User: The target is a bacterial plasmid stabilization system protein: MKYNVFFLSDAEEDLYEIFNYKAKNDSVIKADKLLNNIEEVCKSLSNLPNKGHIPPELECISILDYKEIHHLPYRIIYQIINNNVYIHCILDGRRDIQEILLHRLLR
The starting binder is a nanobody: EVQLVESGGGLVQPGRSLTLSCAASGFAFSIYNMGWYRQAPGKQRELVAAISDGGTYYADSVKGRFTISRDNAKNSIYLQMNSLRPEDTALYYCAATRPFVSKFEYWGQGTQVTVSS

Backbone model:
């Protein structure tokens, strides 16, 4: 059984920001490698969609329908609906991301 | 510092052949899907041929006449264009996209192909 993995527009913007920061501070080649690694972690959800855990920031307010996996320091927040995995956020976990999560996921 | 540079365009008679080349630099070429697009004056840009890890694609208007190929060692793609027709006249662009997140794309400046008698 294989799930389809989709990056939502907010997650694509997150990848774009990560790419630009890495490309500016290091190189385009290394930014490509970083994004490739993040994409591979996300693609692993097609076979193991339930391997993530509920983000503590959401669990504490009883929001239980999102899951999280990592490519450190990045936290990847996703949701499973039917046979699809939707990537909502890819954020630097060294930052306080609570407000970003609440604004994006709880409209 | 990211560049896609097309070459090989020109003026040719109907029925003749051309080979277009696109040299890439400044990015991790092998990760990207590659394609050739074309735009005739007053028309929409259209995908002509694409090459990915999953295979090749050709527009119906060019199947059997055009062949895309990729050389990762030279960071290049090619478009072999046989049996050219006046309808193939266009500015031909090389493009690179990420296979999973389409927001990331690079474009060349284009090379002109003119097919006329």
């Amino acid at each position: 059984m294989k799930y389809n993995v989709f990056f939502l527009s907010d997650a694509e913007e997150d990848l774009y920001e990560i790419f630009n920061y890495k490309a500016k501070n290091d190189s385009v080649i290394k930014a490509d490698k970083l994004l490739n690694n993040i994409e591979e972690v996300c693609k692993s959800l097609s076979n193991l969609p339930n391997k993530g855990h509920i983000p503590p920031e959401l669990e504490c307010i009883s929001i239980l329908d999102y899951k999280e996996i990592h490519h450190l320091p990045y936290r990847i927040i996703y949701q499973i609906i039917n046979n699809n995995v939707y990537i909502h956020c890819i954020l630097d976990g060294r930052r306080d991301i609570q407000e970003i999560l609440l604004h994006r996921l709880l409209r | 510092e990211v560049q896609l540079v097309e070459s090989g365009g020109g003026l040719v008679q109907p029925g003749r052949s051309l080979t277009l080349s696109c040299a890439a630099s400044g990015f991790a070429f092998s990760i990207y899907n590659m394609g050739w697009y074309r735009q005739a004056p007053g028309k929409q840009r259209e995908l002509v041929a694409a090459i990915s890890d999953g295979g090749t694609y050709y527009a119906d208007s060019v199947k059997g006449r055009f062949t895309i190929s990729r050389d990762n060692a030279k960071n290049s793609i090619y478009l072999q264009m046989n049996s050219l027709r006046p309808e193939d006249t266009a500015l031909y662009y090389c493009a690179a996209t990420r296979p999973f997140v389409s927001k990331f794309e690079y474009w060349g400046q284009g090379t002109q192909v003119t097919v006329s008698s």
Where do they meet?

Reply: On a mostly helical face of the target. With each chain numbered sequentially, binder CDR1 sits by target Asp32 and Asn36, while CDR3 covers target Phe7, Leu15, Tyr16, Phe19 and nearby acidic residues. Every structure and outcome here is a computed prediction, with no lab measurement behind it.

User: Up, down or flat: binding after mutating the binder's alanine 28 to isoleucine?

Reply: Sharply down, in the prediction. Ala28 in CDR1 nestles against target Asp32 and hydrogen-bonds to it through the backbone. The variant has no reliable placement, so crowding by the branched side chain is only an inference.

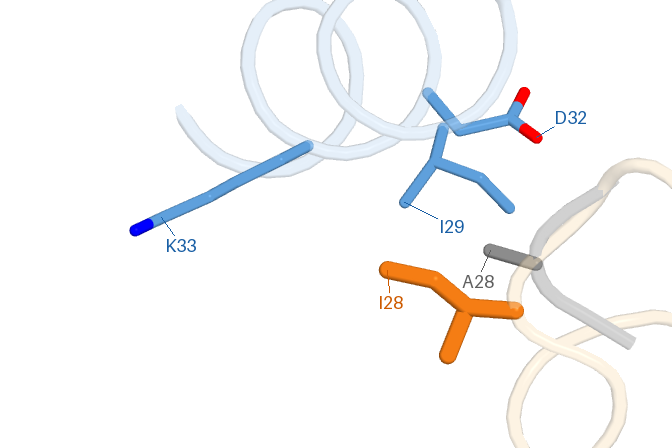
Alanine 28 to isoleucine, overlaid on the earlier pose, with the old side chain gray, the new one orange and target Ile29, Asp32 and Lys33 blue. Only one of the repeated predictions is pictured each time, with dashes for its possible hydrogen bonds; the text counts only contacts that most of the models share.

User: Is binding gained or reduced with phenylalanine 27 to arginine plus arginine 98 to leucine?

Reply: Predicted binding is greatly reduced, with no dependable pose. Binder Phe27 only grazes the target, but Arg98 in CDR3 forms salt bridges with target Asp32 and Glu39, which leucine cannot do.

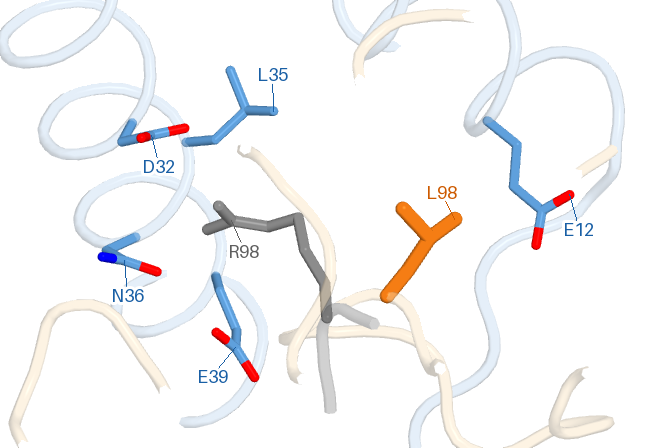
Arginine 98 to leucine, near target Asp32 and Glu39.

User: With phenylalanine 104 to isoleucine and glutamate 105 to leucine, does the binder become less sticky?

Reply: No, it is predicted to be much stickier, and becomes the running best. In CDR3, Ile104 gives up most of phenylalanine's hydrophobic contacts, but Leu105 reaches target Tyr16 and Phe19, where glutamate had no lasting partner. Binder Val101 also gains target Tyr16. Removing a charge beside these rings may help, though neither mutation is tested alone.

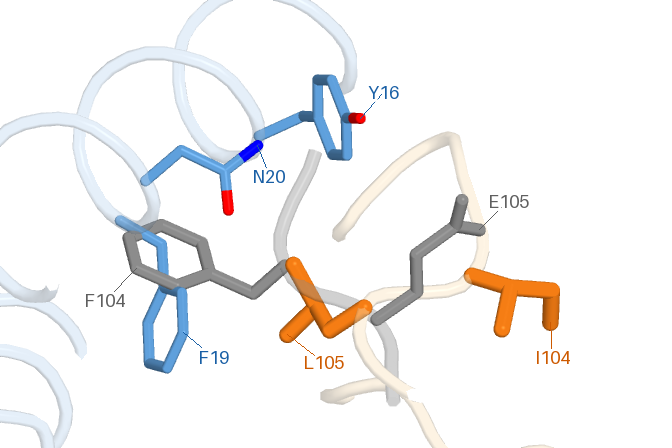
Phenylalanine 104 to isoleucine and glutamate 105 to leucine near target Tyr16 and Phe19, with the old binder overlaid on the new pose.

User: What is the net effect of lysine 103 to aspartate with leucine 105 to valine?

Reply: Essentially none is predicted, so the running best stays. Binder Asp103 keeps lysine's contact with target Tyr16 but loses the salt bridge to target Glu13, and Val105 lets go of the target's rings. The contacts don't explain why this costs so little.

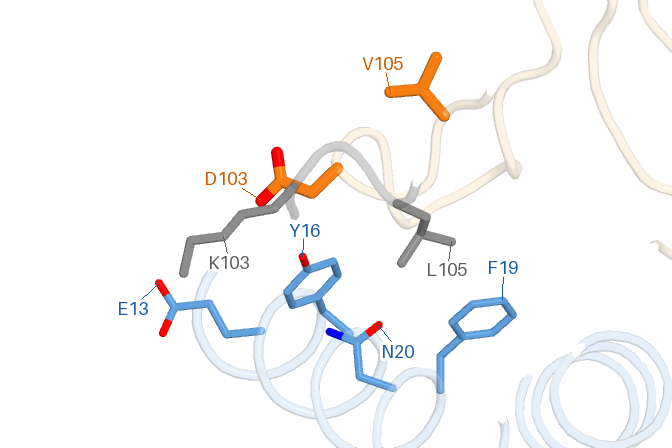
Lysine 103 to aspartate and leucine 105 to valine, near target Glu13, Tyr16 and Phe19.

User: Describe the change in predicted affinity from isoleucine 31 to serine with phenylalanine 100 to tyrosine.

Reply: Predicted affinity rises, and both mutations carry forward. Binder Ile31 only brushes target Asn36, whereas serine's hydroxyl hydrogen-bonds to it. Binder Tyr100 keeps a ring against target Phe7 and Glu39, though here not Lys43. The new hydrogen bond plausibly helps, but the credit belongs to the pair.

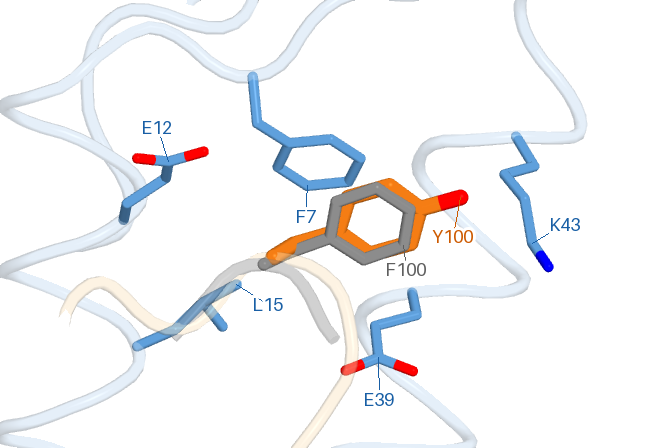
Phenylalanine 100 to tyrosine, near target Phe7, Glu39 and Lys43.

User: Up, down or flat after tyrosine 57 to phenylalanine?

Reply: Predicted binding is about flat, and the mutation is not kept. Neither residue at this CDR2 position steadily touches the target, which probably makes the hydroxyl dispensable.

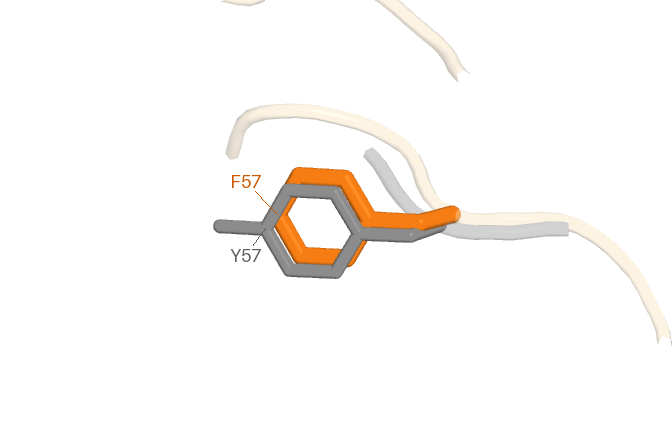
Tyrosine 57 to phenylalanine, with no target residue close enough to draw.

User: Is binding gained or reduced with arginine 98 to tyrosine and tyrosine 106 to isoleucine?

Reply: Heavily reduced, as modelled, leaving the pose uncertain. In the running best, Arg98 supplements its salt bridges with a hydrogen bond to target Asn36 and contact with target Phe19 and Leu35. Binder Tyr106 also leans on that phenylalanine. Losing the positive charge is a likely cost.

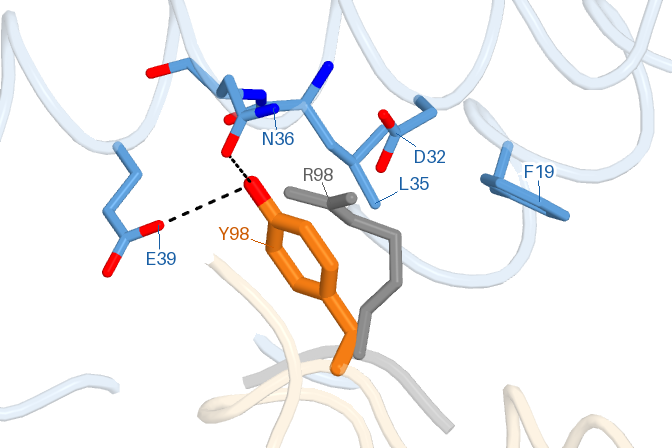
Arginine 98 to tyrosine, near target Asp32, Asn36 and Glu39.

User: Do tyrosine 32 to lysine and serine 102 to asparagine make the binder less sticky?

Reply: Yes, far less by prediction, and no trustworthy pose emerges. Binder Tyr32 lies against target Asp32 and hydrogen-bonds to it, while binder Ser102 touches target Glu12 and hydrogen-bonds to Glu13. Disturbing either could be responsible.

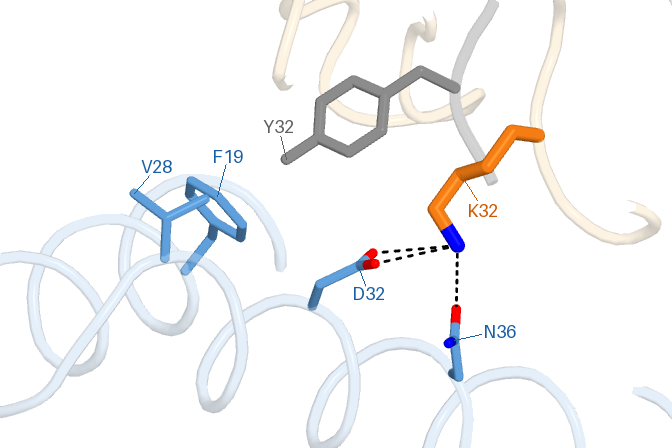
Tyrosine 32 to lysine, near target Asp32 and Asn36.

User: What is the net effect of pairing tyrosine 32 to lysine with tyrosine 100 to asparagine?

Reply: A large predicted loss, again without a settled pose. The binder gives up the ring against target Asp32 and the ring against target Phe7 and Glu39. Flexible lysine and small asparagine probably cannot replace those broad surfaces.

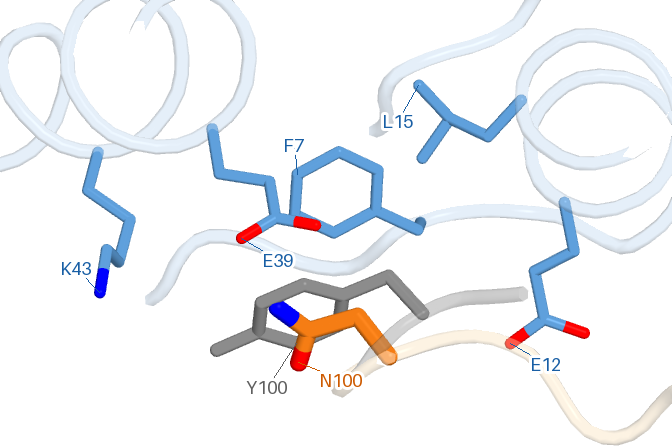
Tyrosine 100 to asparagine, overlaid on the earlier pose near target Phe7 and Glu39.

User: How does predicted affinity change with tyrosine 100 to valine?

Reply: Predicted affinity falls. Valine still meets target Phe7 and Glu39 and adds Leu15, while binder Tyr106 loses target Phe19. An aromatic ring seems to fill this spot better than a short, branched side chain.

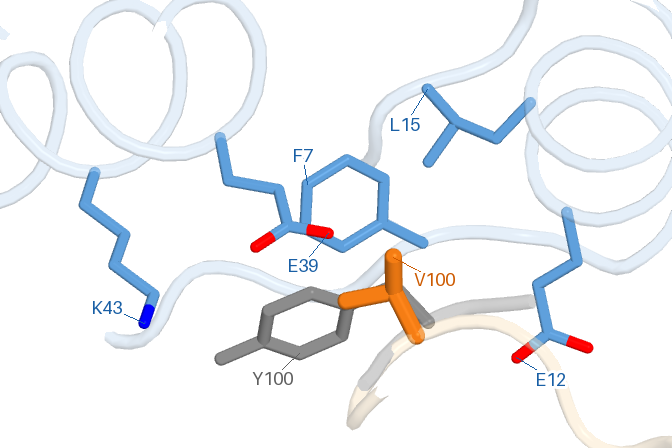
Tyrosine 100 to valine, near target Phe7, Leu15 and Glu39.

User: Up, down or flat after serine 102 to proline?

Reply: Predicted binding is up, making this the running best. Proline loses serine's hydrogen bond to target Glu13 and only skims Glu12. Binder Ile104 takes over target Tyr16 and Phe19 from binder Leu105, and binder Arg98 leaves that phenylalanine. Proline restricts the backbone, so it may hold CDR3 in a favorable shape.

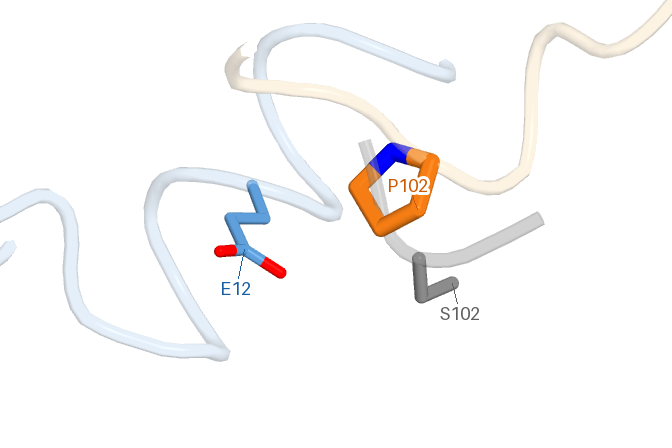
Serine 102 to proline near target Glu12, with the old binder overlaid on the new pose.

User: Is binding gained or reduced with tyrosine 32 to arginine?

Reply: Computed binding is much reduced. Arginine forms a salt bridge with tyrosine's partner, target Asp32, and a hydrogen bond to target Asn36, but the pose shifts. Binder Ala28 loses its hold on that aspartate, binder Val2 slides from target Val28 to Ile29, and binder Tyr100 adds target Glu12 and Leu15. Matching charges apparently cannot make up for the disturbed fit.

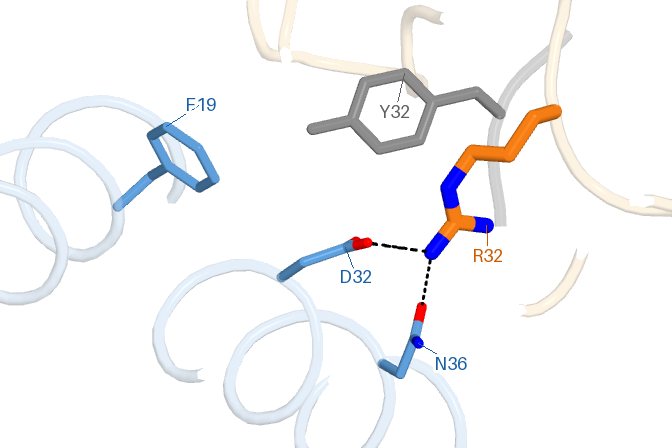
Tyrosine 32 to arginine, near target Asp32 and Asn36.

User: Is the binder less sticky with serine 31 to asparagine and arginine 98 to isoleucine?

Reply: Yes, it is expected to be far less sticky, and it cannot be placed with confidence. Both original residues hydrogen-bond to target Asn36, and isoleucine offers no charge for target Asp32 and Glu39.

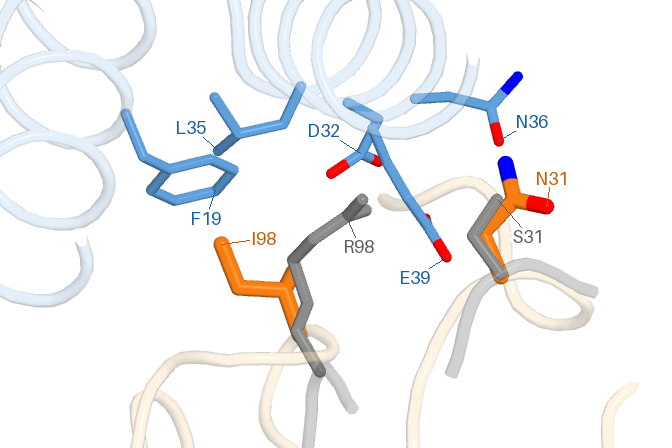
Arginine 98 to isoleucine and serine 31 to asparagine, near target Asp32, Asn36 and Glu39.

User: What is the net effect of arginine 98 to lysine?

Reply: A large loss in predicted binding. Lysine keeps the contacts with target Asp32, Leu35 and Asn36 but misses the salt bridge to Glu39. Charge alone seems insufficient: arginine's longer, forked side chain can span the target's acids.

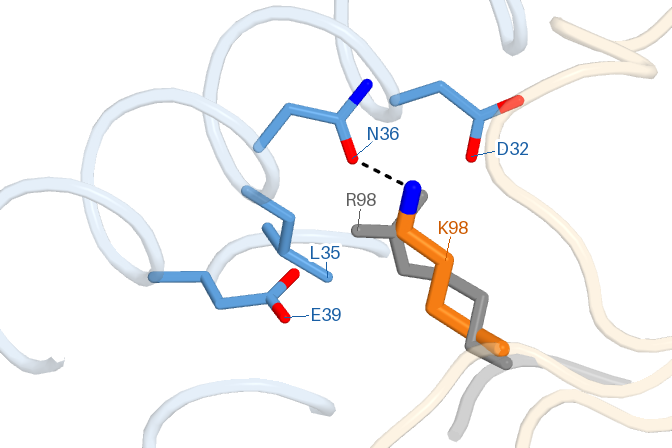
Arginine 98 to lysine, near target Asp32, Leu35, Asn36 and Glu39.

User: Describe the change from phenylalanine 27 to histidine with tyrosine 100 to asparagine.

Reply: Predicted affinity falls steeply. Binder His27 gains a hydrogen bond to target Asp32, but binder Ala28 loses that residue and binder Val2 loses target Val28. Binder Asn100 retains target Phe7 without Glu39 or Lys43, which tyrosine reaches in the running best. Either mutation could contribute.

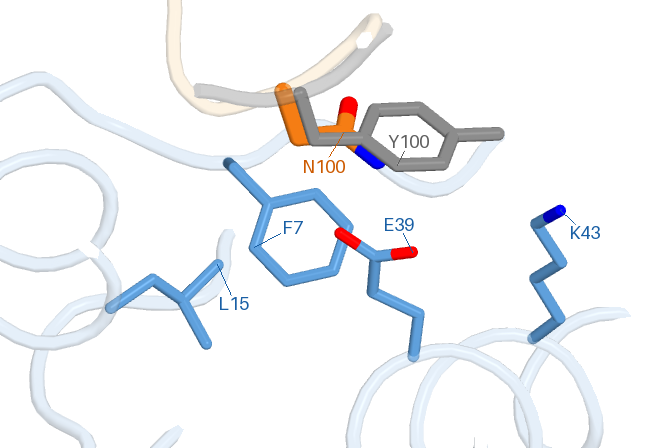
Tyrosine 100 to asparagine, near target Phe7, Glu39 and Lys43.

User: Up, down or flat after glycine 26 to valine with valine 101 to tyrosine?

Reply: Far down, as computed. Binder Val26 loses glycine's faint contacts, while Tyr101 extends from target Leu15 and Tyr16 to Phe19 and Leu35. Binder Phe27 and Arg98 gain contacts too, but Ala28 parts from target Asp32 and binder Ile104 from target Tyr16. The added bulk may unseat its neighbors.

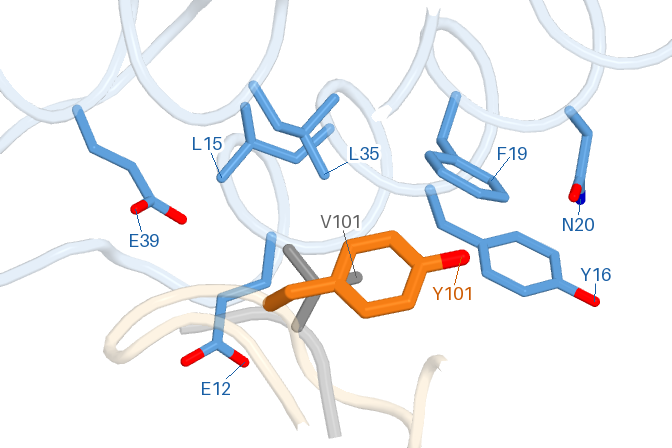
Valine 101 to tyrosine, near target Leu15, Tyr16, Phe19 and Leu35.

User: Is binding gained or reduced with arginine 98 to serine and tyrosine 106 to histidine?

Reply: Predicted binding is greatly reduced. Short, neutral serine holds none of arginine's contacts, while binder position 106 only grazes target Val28 either way and loses a light touch on target Phe19. The missing salt bridges are the likelier cause.

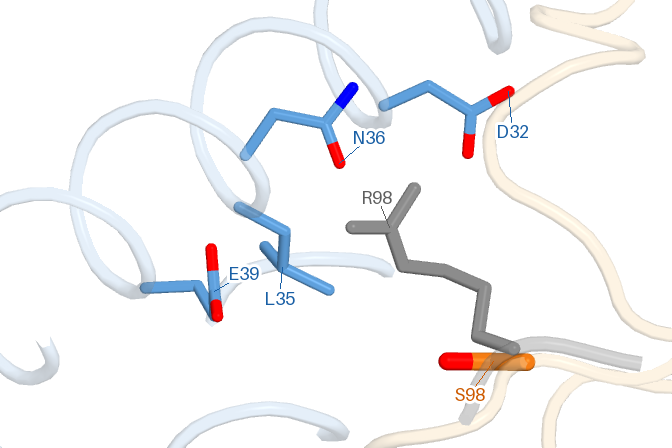
Arginine 98 to serine, near target Asp32 and Glu39.

User: With glycine 26 to phenylalanine and tyrosine 106 to arginine, is the binder less sticky?

Reply: Yes, much less in the prediction. Binder position 26 trades glancing contact with target Val28 and Ile29 for Asp32, and binder Arg106 meets target Phe19 more fully than tyrosine does. These contacts don't explain the drop.

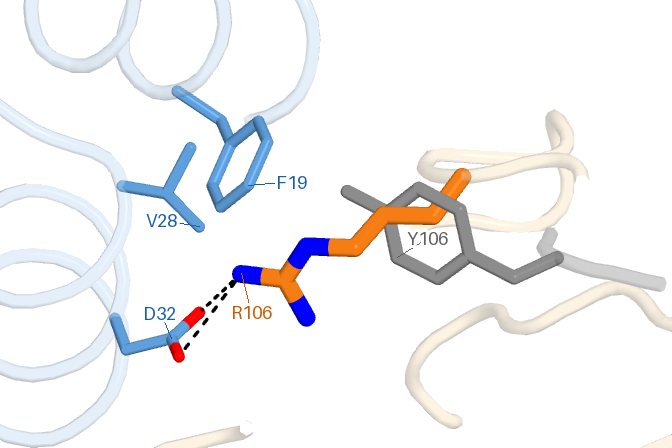
Tyrosine 106 to arginine, near target Phe19, Val28 and Asp32.

User: Which variant is best overall?

Reply: The one carrying Ser31, Tyr100, Pro102, Ile104 and Leu105. Its predicted binding is far better than the start's, with a confidently modelled interface.

Its sequence is: EVQLVESGGGLVQPGRSLTLSCAASGFAFSSYNMGWYRQAPGKQRELVAAISDGGTYYADSVKGRFTISRDNAKNSIYLQMNSLRPEDTALYYCAATRPYVPKILYWGQGTQVTVSS

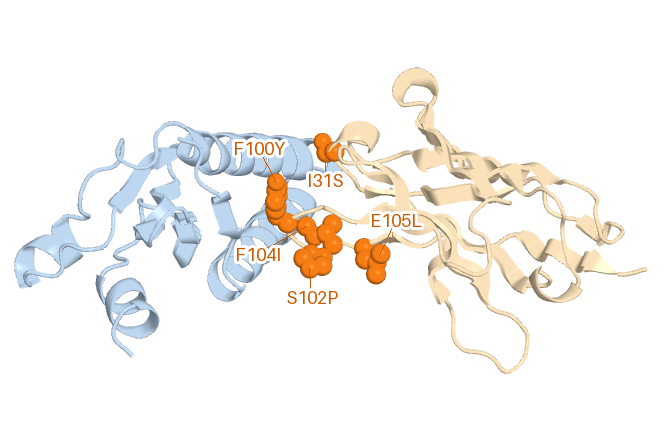
The final complex, with the target pale blue, the binder pale orange and side chains that differ from the start as orange spheres.

User: What does this target want from a binder?

Reply: The predictions favor arginine at binder position 98, bridging target Asp32 and Glu39. In CDR1, they favor small Ala28 and aromatic Tyr32 holding target Asp32, with polar Ser31 beside target Asn36. In CDR3, they favor an aromatic ring at 100 against target Phe7, proline at 102, and compact hydrophobic residues at 101 and 104 over target Leu15, Tyr16 and Phe19. Binder positions 57, 103 and 105 look more tolerant.

They disfavor replacing binder Arg98, even with lysine, swapping the ring at 32 for a positive charge, or shrinking the side chain at 100. They also disfavor new contacts that come at the cost of binder Ala28's backbone hydrogen bond to target Asp32.